Tuning a nanobody against a bacterial nucleoid-associated protein

The starting design was a 126-residue nanobody that sat against a bacterial nucleoid-associated protein, using mainly CDR2, the framework just after it, and part of CDR3. All structures and binding outcomes here were computed, and none was measured.

Target sequence, possibly one domain of the protein: MSILDQGKMLLKAKQMQKELKNIEVEAQSGDGSITVVVNGEMHLKELTLDESFLKPENKRQLEKNIQQTISEAMSRAQAITAEKTREIMKGMNLNIPGL

Starting nanobody: QVQLQESGGGLVQAGGSLRLSCAASGSTSGINGMGWYRQAPGKEREFVAGILRVGTKRYADSVKGRFTISRDNAKNTVYLQMNSLKPEDTAVYYCAVDYDKPLTYPSTEEEEYDYWGQGTQVTVSS

Residues are numbered sequentially along each chain, without an antibody numbering scheme. The nanobody's CDR2 ran alongside a target strand spanning I23 to E26, with the helical target residues K18, E19, N22 and R76 nearby. From CDR3, T104 and Y105 reached the target's helical stretch from I80 to E87. In the framework, D61 formed a salt bridge with target K18, and K64 rested against target N22.

Trial 1 combined G55F and T56R in CDR2, and the pair underperformed the starting design in silico. The original G55 had only grazed target E24 and E26, while T56 lightly touched I23, E24, V25, R76 and I80. The variant could not be placed with confidence. Crowding, or repulsion from target R76, might be responsible, but neither mutation can be blamed individually.

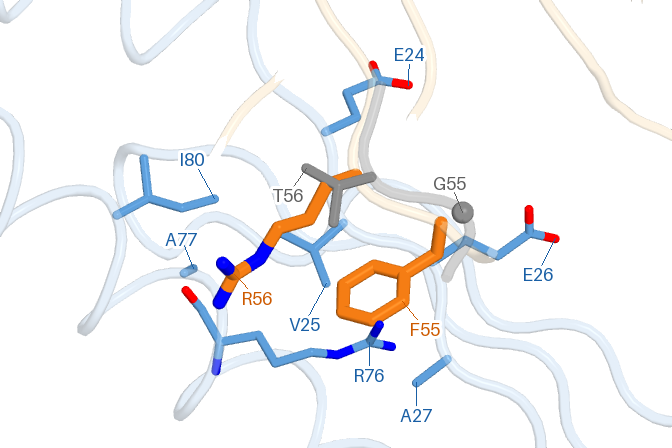
G55F and T56R laid onto the earlier pose near target E24, E26, R76 and I80, with old side chains gray, new ones orange and target residues blue. The close-ups each come from a single predicted structure, whose polar contacts are dashed; some don't hold up in repeat predictions, and the text doesn't count them.

Trial 2 made Y59H in CDR2, and the modelled interaction got weaker. Y59 had shared a backbone hydrogen bond with target N22, and the histidine variant had no reliable placement. Histidine can make the same backbone bond, so the contacts do not explain the loss.

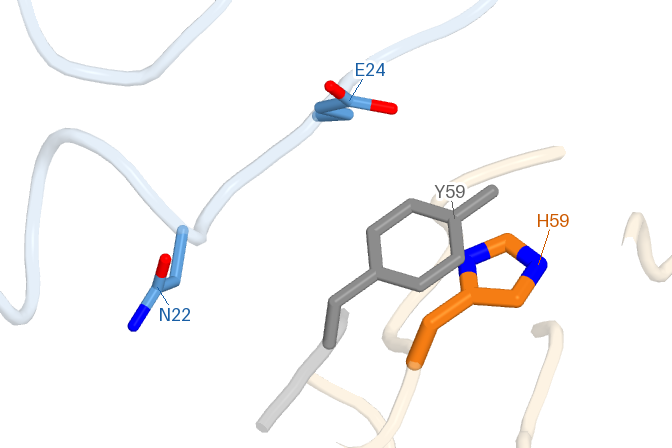
Y59H beside target N22 and E24.

Trial 3, R58M in CDR2, was expected to reduce affinity. R58 had formed a salt bridge with target E19 and leaned on I23, although it also lay near the positive K84. The variant's pose was uncertain. Methionine keeps a long, flexible chain but drops the charge, suggesting that attraction to E19 outweighed any repulsion from K84.

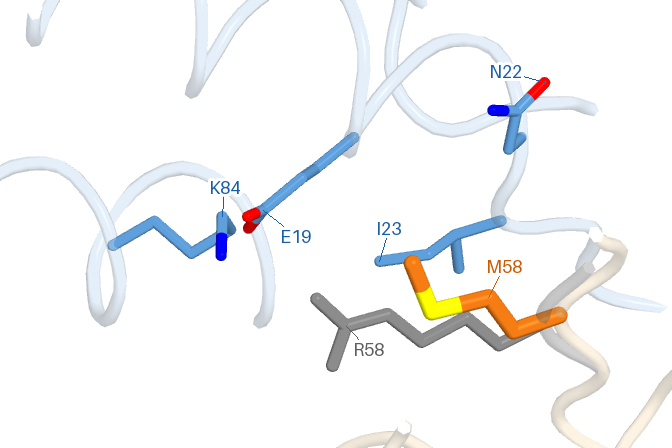
R58M among target E19, N22, I23 and K84.

Trial 4 tested T56A alone, which underperformed in silico. No dependable pose emerged for the alanine variant. Threonine's contacts around target V25, R76 and I80 had been light, but its hydroxyl and branched shape may have suited that space or steadied CDR2.

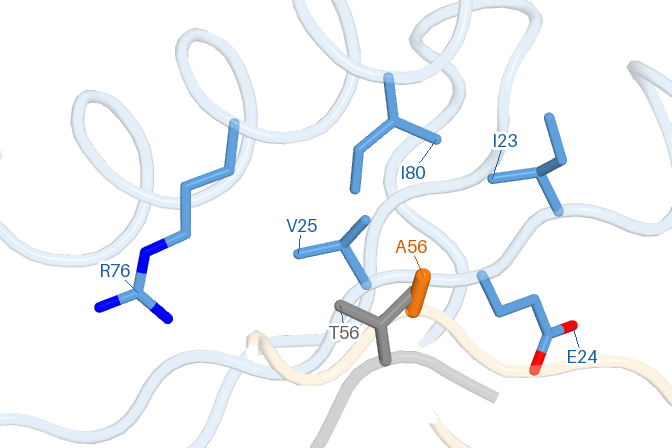
T56A near target I23, E24, V25, R76 and I80.

Trial 5 moved to CDR3 with Y105S, and the modelled interaction weakened. Y105 had nestled against target I23, I80, E83 and K84 while hydrogen bonding to E87. The serine variant could not be positioned reliably. Serine retains a hydroxyl, but it is probably too short to cover that surface or reach E87.

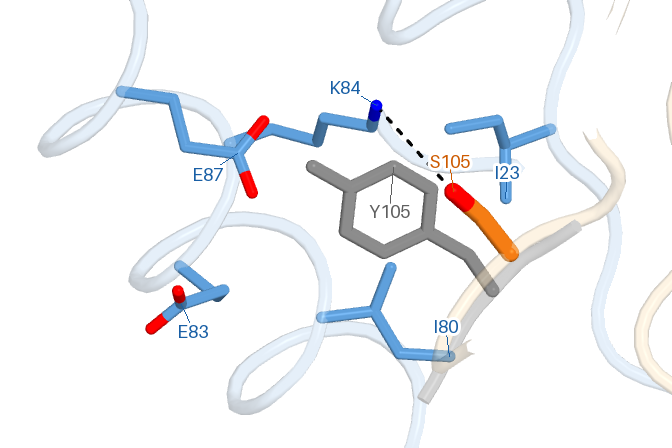
Y105S with target I23, I80, E83, K84 and E87.

Trial 6 paired T56K with R58A and was expected to reduce affinity sharply. It left no trustworthy pose. Alanine cannot reproduce the R58 salt bridge to target E19, and lysine put a positive charge where threonine had brushed target R76. Either or both could have contributed.

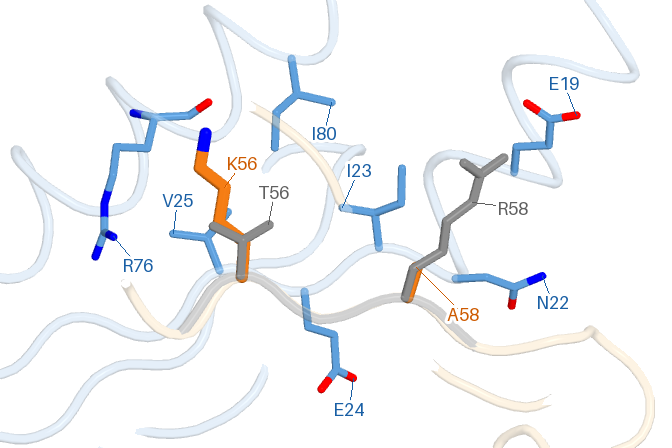
T56K and R58A laid onto the earlier pose near target E19, I23, R76 and I80.

In trial 7, Y105F underperformed the running best, still the starting design, in silico. Its placement was again uncertain. Phenylalanine keeps the ring but lacks the hydroxyl, so the hydrogen bond to target E87 probably mattered alongside the packing.

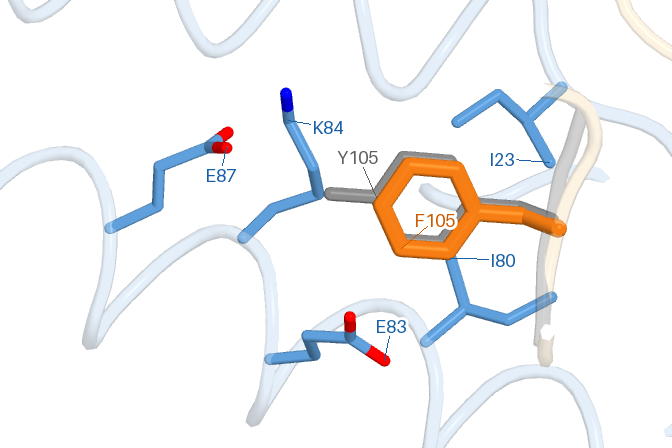
Y105F against target I23, I80, E83, K84 and E87.

With V54D in CDR2, trial 8 made the modelled interaction stronger. V54 had engaged target R76 only through a backbone hydrogen bond. Aspartate kept that bond, settled against R76 and formed a salt bridge with it. The likely benefit was giving the arginine a negative partner where there had been a nonpolar side chain. This variant became the running best.

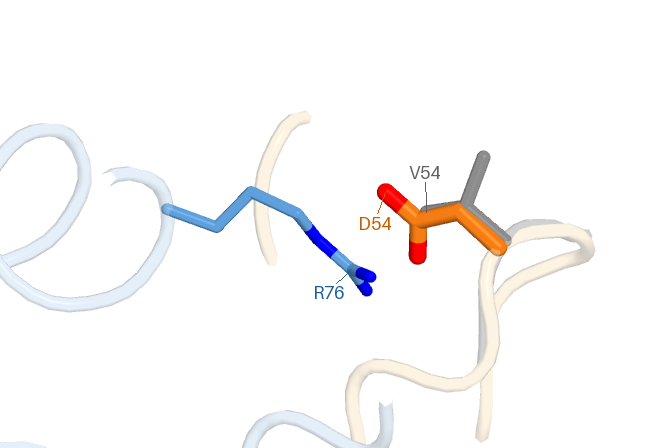
V54D next to target R76.

Trial 9 introduced Y105W, which heavily underperformed the new running best in silico. Tyrosine's contacts with target I23 and the I80 to E87 helix gave way to an unreliable pose. Tryptophan is bulkier and presents its hydrogen bond donor at a different position. Together with serine and phenylalanine, it suggested that this site suits tyrosine's particular shape and terminal hydroxyl.

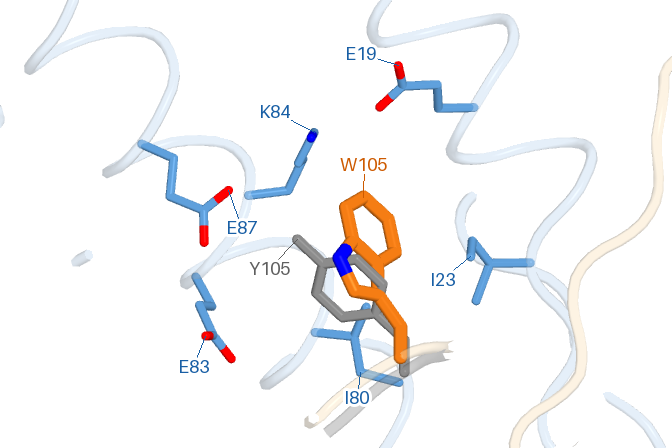
Y105W surrounded by target E19, I23, I80, E83, K84 and E87.

Trial 10 made K57Y in CDR2, and the modelled interaction became much weaker. K57 had paired its backbone with target E24 and formed a salt bridge with E26. The tyrosine variant had no convincing placement. A neutral ring cannot replace that salt bridge, which plausibly cost it on such an acidic stretch of strand.

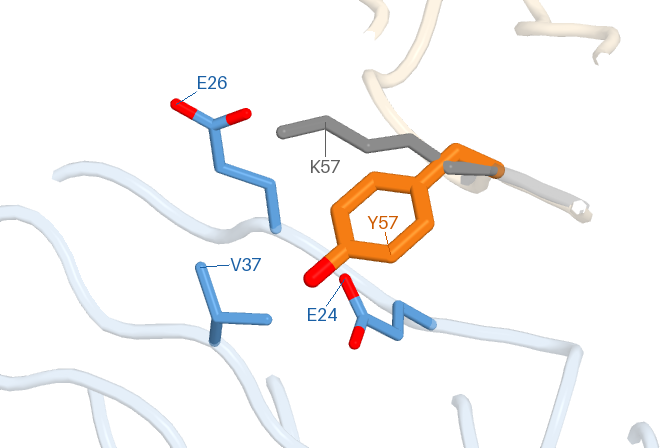
K57Y laid onto the earlier pose near target E24, E26 and V37.

Trial 11 made K57R at the same position and was expected to enhance affinity. Arginine preserved the backbone bond to target E24 and the salt bridge to E26, and it now also lay against E24 and formed a salt bridge there. Its broad guanidinium group probably spans the neighbouring glutamates better than lysine's compact amine. The binder's D54 lost its close packing against target R76, though their salt bridge remained. K57R joined V54D in the running best.

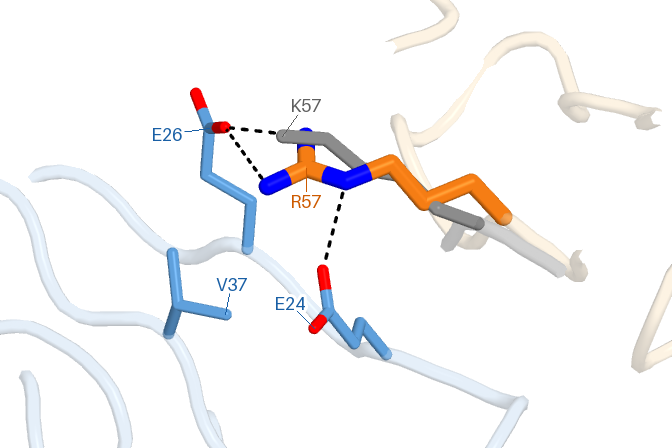
K57R with target E24, E26 and V37.

In trial 12, R57H underperformed by a wide margin in silico. Arginine's salt bridges to target E24 and E26 gave way to a complex that could not be modelled confidently. Histidine is shorter and mostly uncharged at neutral pH, so like tyrosine it probably failed to supply the long, positive side chain this spot favors.

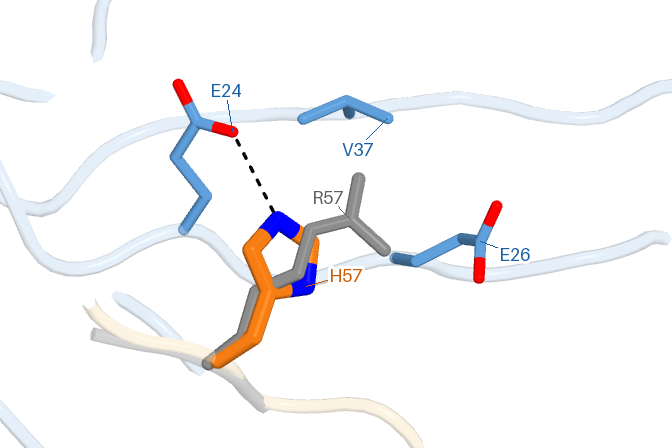
R57H near target E24, E26 and V37.

Trial 13 combined G55R in CDR2 with D98S in CDR3, and the pair outperformed the running best in silico. Where glycine had only skimmed the strand, R55 rested against target E26, although without a salt bridge. Position 98 had no consistent target contact before or after. Elsewhere, the binder's T104 gained packing against target I80. The new arginine suits an acidic neighbourhood, but D98S could have acted indirectly through CDR3, so the credit cannot be divided. Both mutations were carried forward.

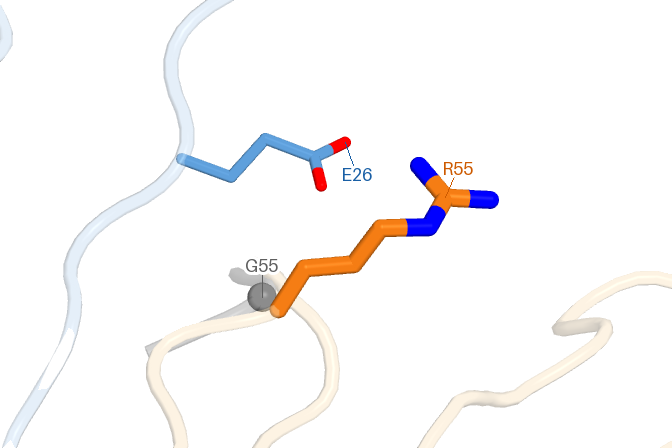
G55R beside target E26.

Trial 14, G30S in CDR1, left the modelled interaction essentially unchanged. Neither glycine nor serine kept in contact with the target, which fits a position outside the interface. The running best kept G30.

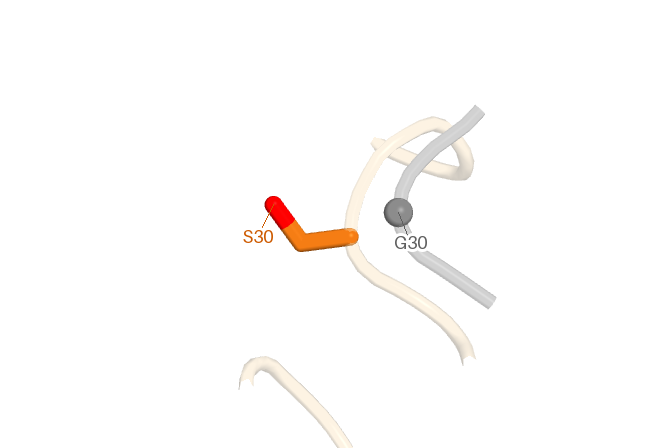
G30S, with no target residue close enough to be drawn.

Trial 15, P102S in CDR3, performed about as well as the running best in silico. Neither residue touched the target consistently. The binder's nearby T104 lost its packing against target I80, suggesting that this contact was not decisive by itself. The mutation was not retained.

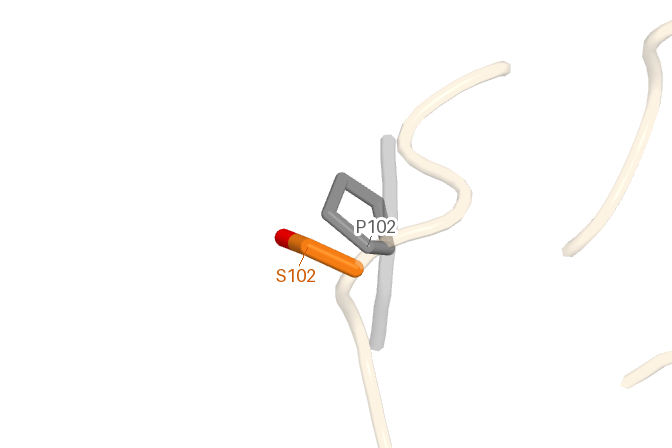
P102S, with no target residue near enough to be shown.

Trial 16 made R58L and was expected to reduce affinity. Leucine sat against target N22 and I23 and removed the positive charge near K84, but the salt bridge to E19 disappeared, as did the packing of binder T104 on target I80. As with methionine, a hydrophobic side chain apparently could not compensate for losing the charge pair. R58 stayed.

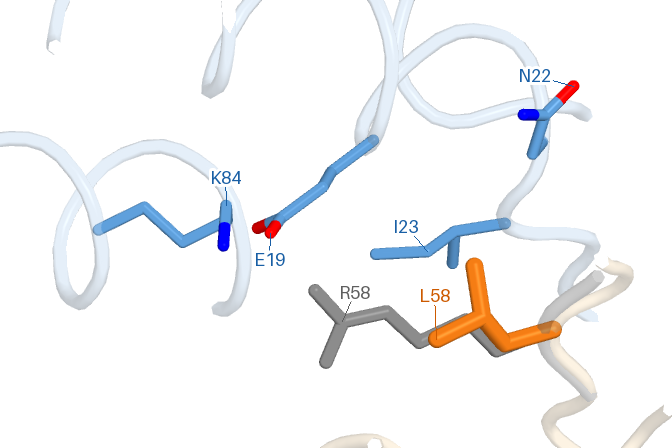
R58L among target E19, N22, I23 and K84.

The best design overall was the one from trial 13, carrying V54D, G55R, K57R and D98S. It far outperformed the starting design in silico, although its predicted interface was only moderately confident. That model also showed a hydrogen bond from binder T56 to target R76 and a salt bridge from binder K64 to target E24, neither traceable to a particular mutation.

Final nanobody: QVQLQESGGGLVQAGGSLRLSCAASGSTSGINGMGWYRQAPGKEREFVAGILRDRTRRYADSVKGRFTISRDNAKNTVYLQMNSLKPEDTAVYYCAVSYDKPLTYPSTEEEEYDYWGQGTQVTVSS

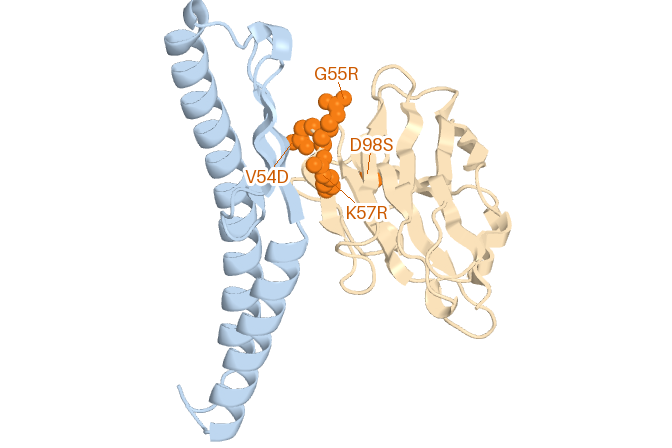
The whole final complex, with the target pale blue, the binder pale orange and side chains that differ from the start as orange spheres.

For this target, the predictions favor a CDR2 that pairs its backbone with target N22 and E24 and matches the surrounding charges. That means aspartate at binder position 54 for target R76, arginine at 57 for E24 and E26, and arginine at 58 for E19. Arginine at 55 fits against E26, though its benefit was seen only together with D98S. In CDR3, the predictions favor tyrosine at 105, covering target I23 and I80 while hydrogen bonding to E87. Binder T104, D61 and K64 add contacts with target E83, K18 and E24 respectively, but were never varied.

The predictions argue against neutral rings at binder position 57, hydrophobic replacements at 58, and serine, phenylalanine or tryptophan at 105. They also favor keeping T56 and Y59, although the reasons are less clear. Serine at 30 or 102, away from the contact surface, offered no predicted gain.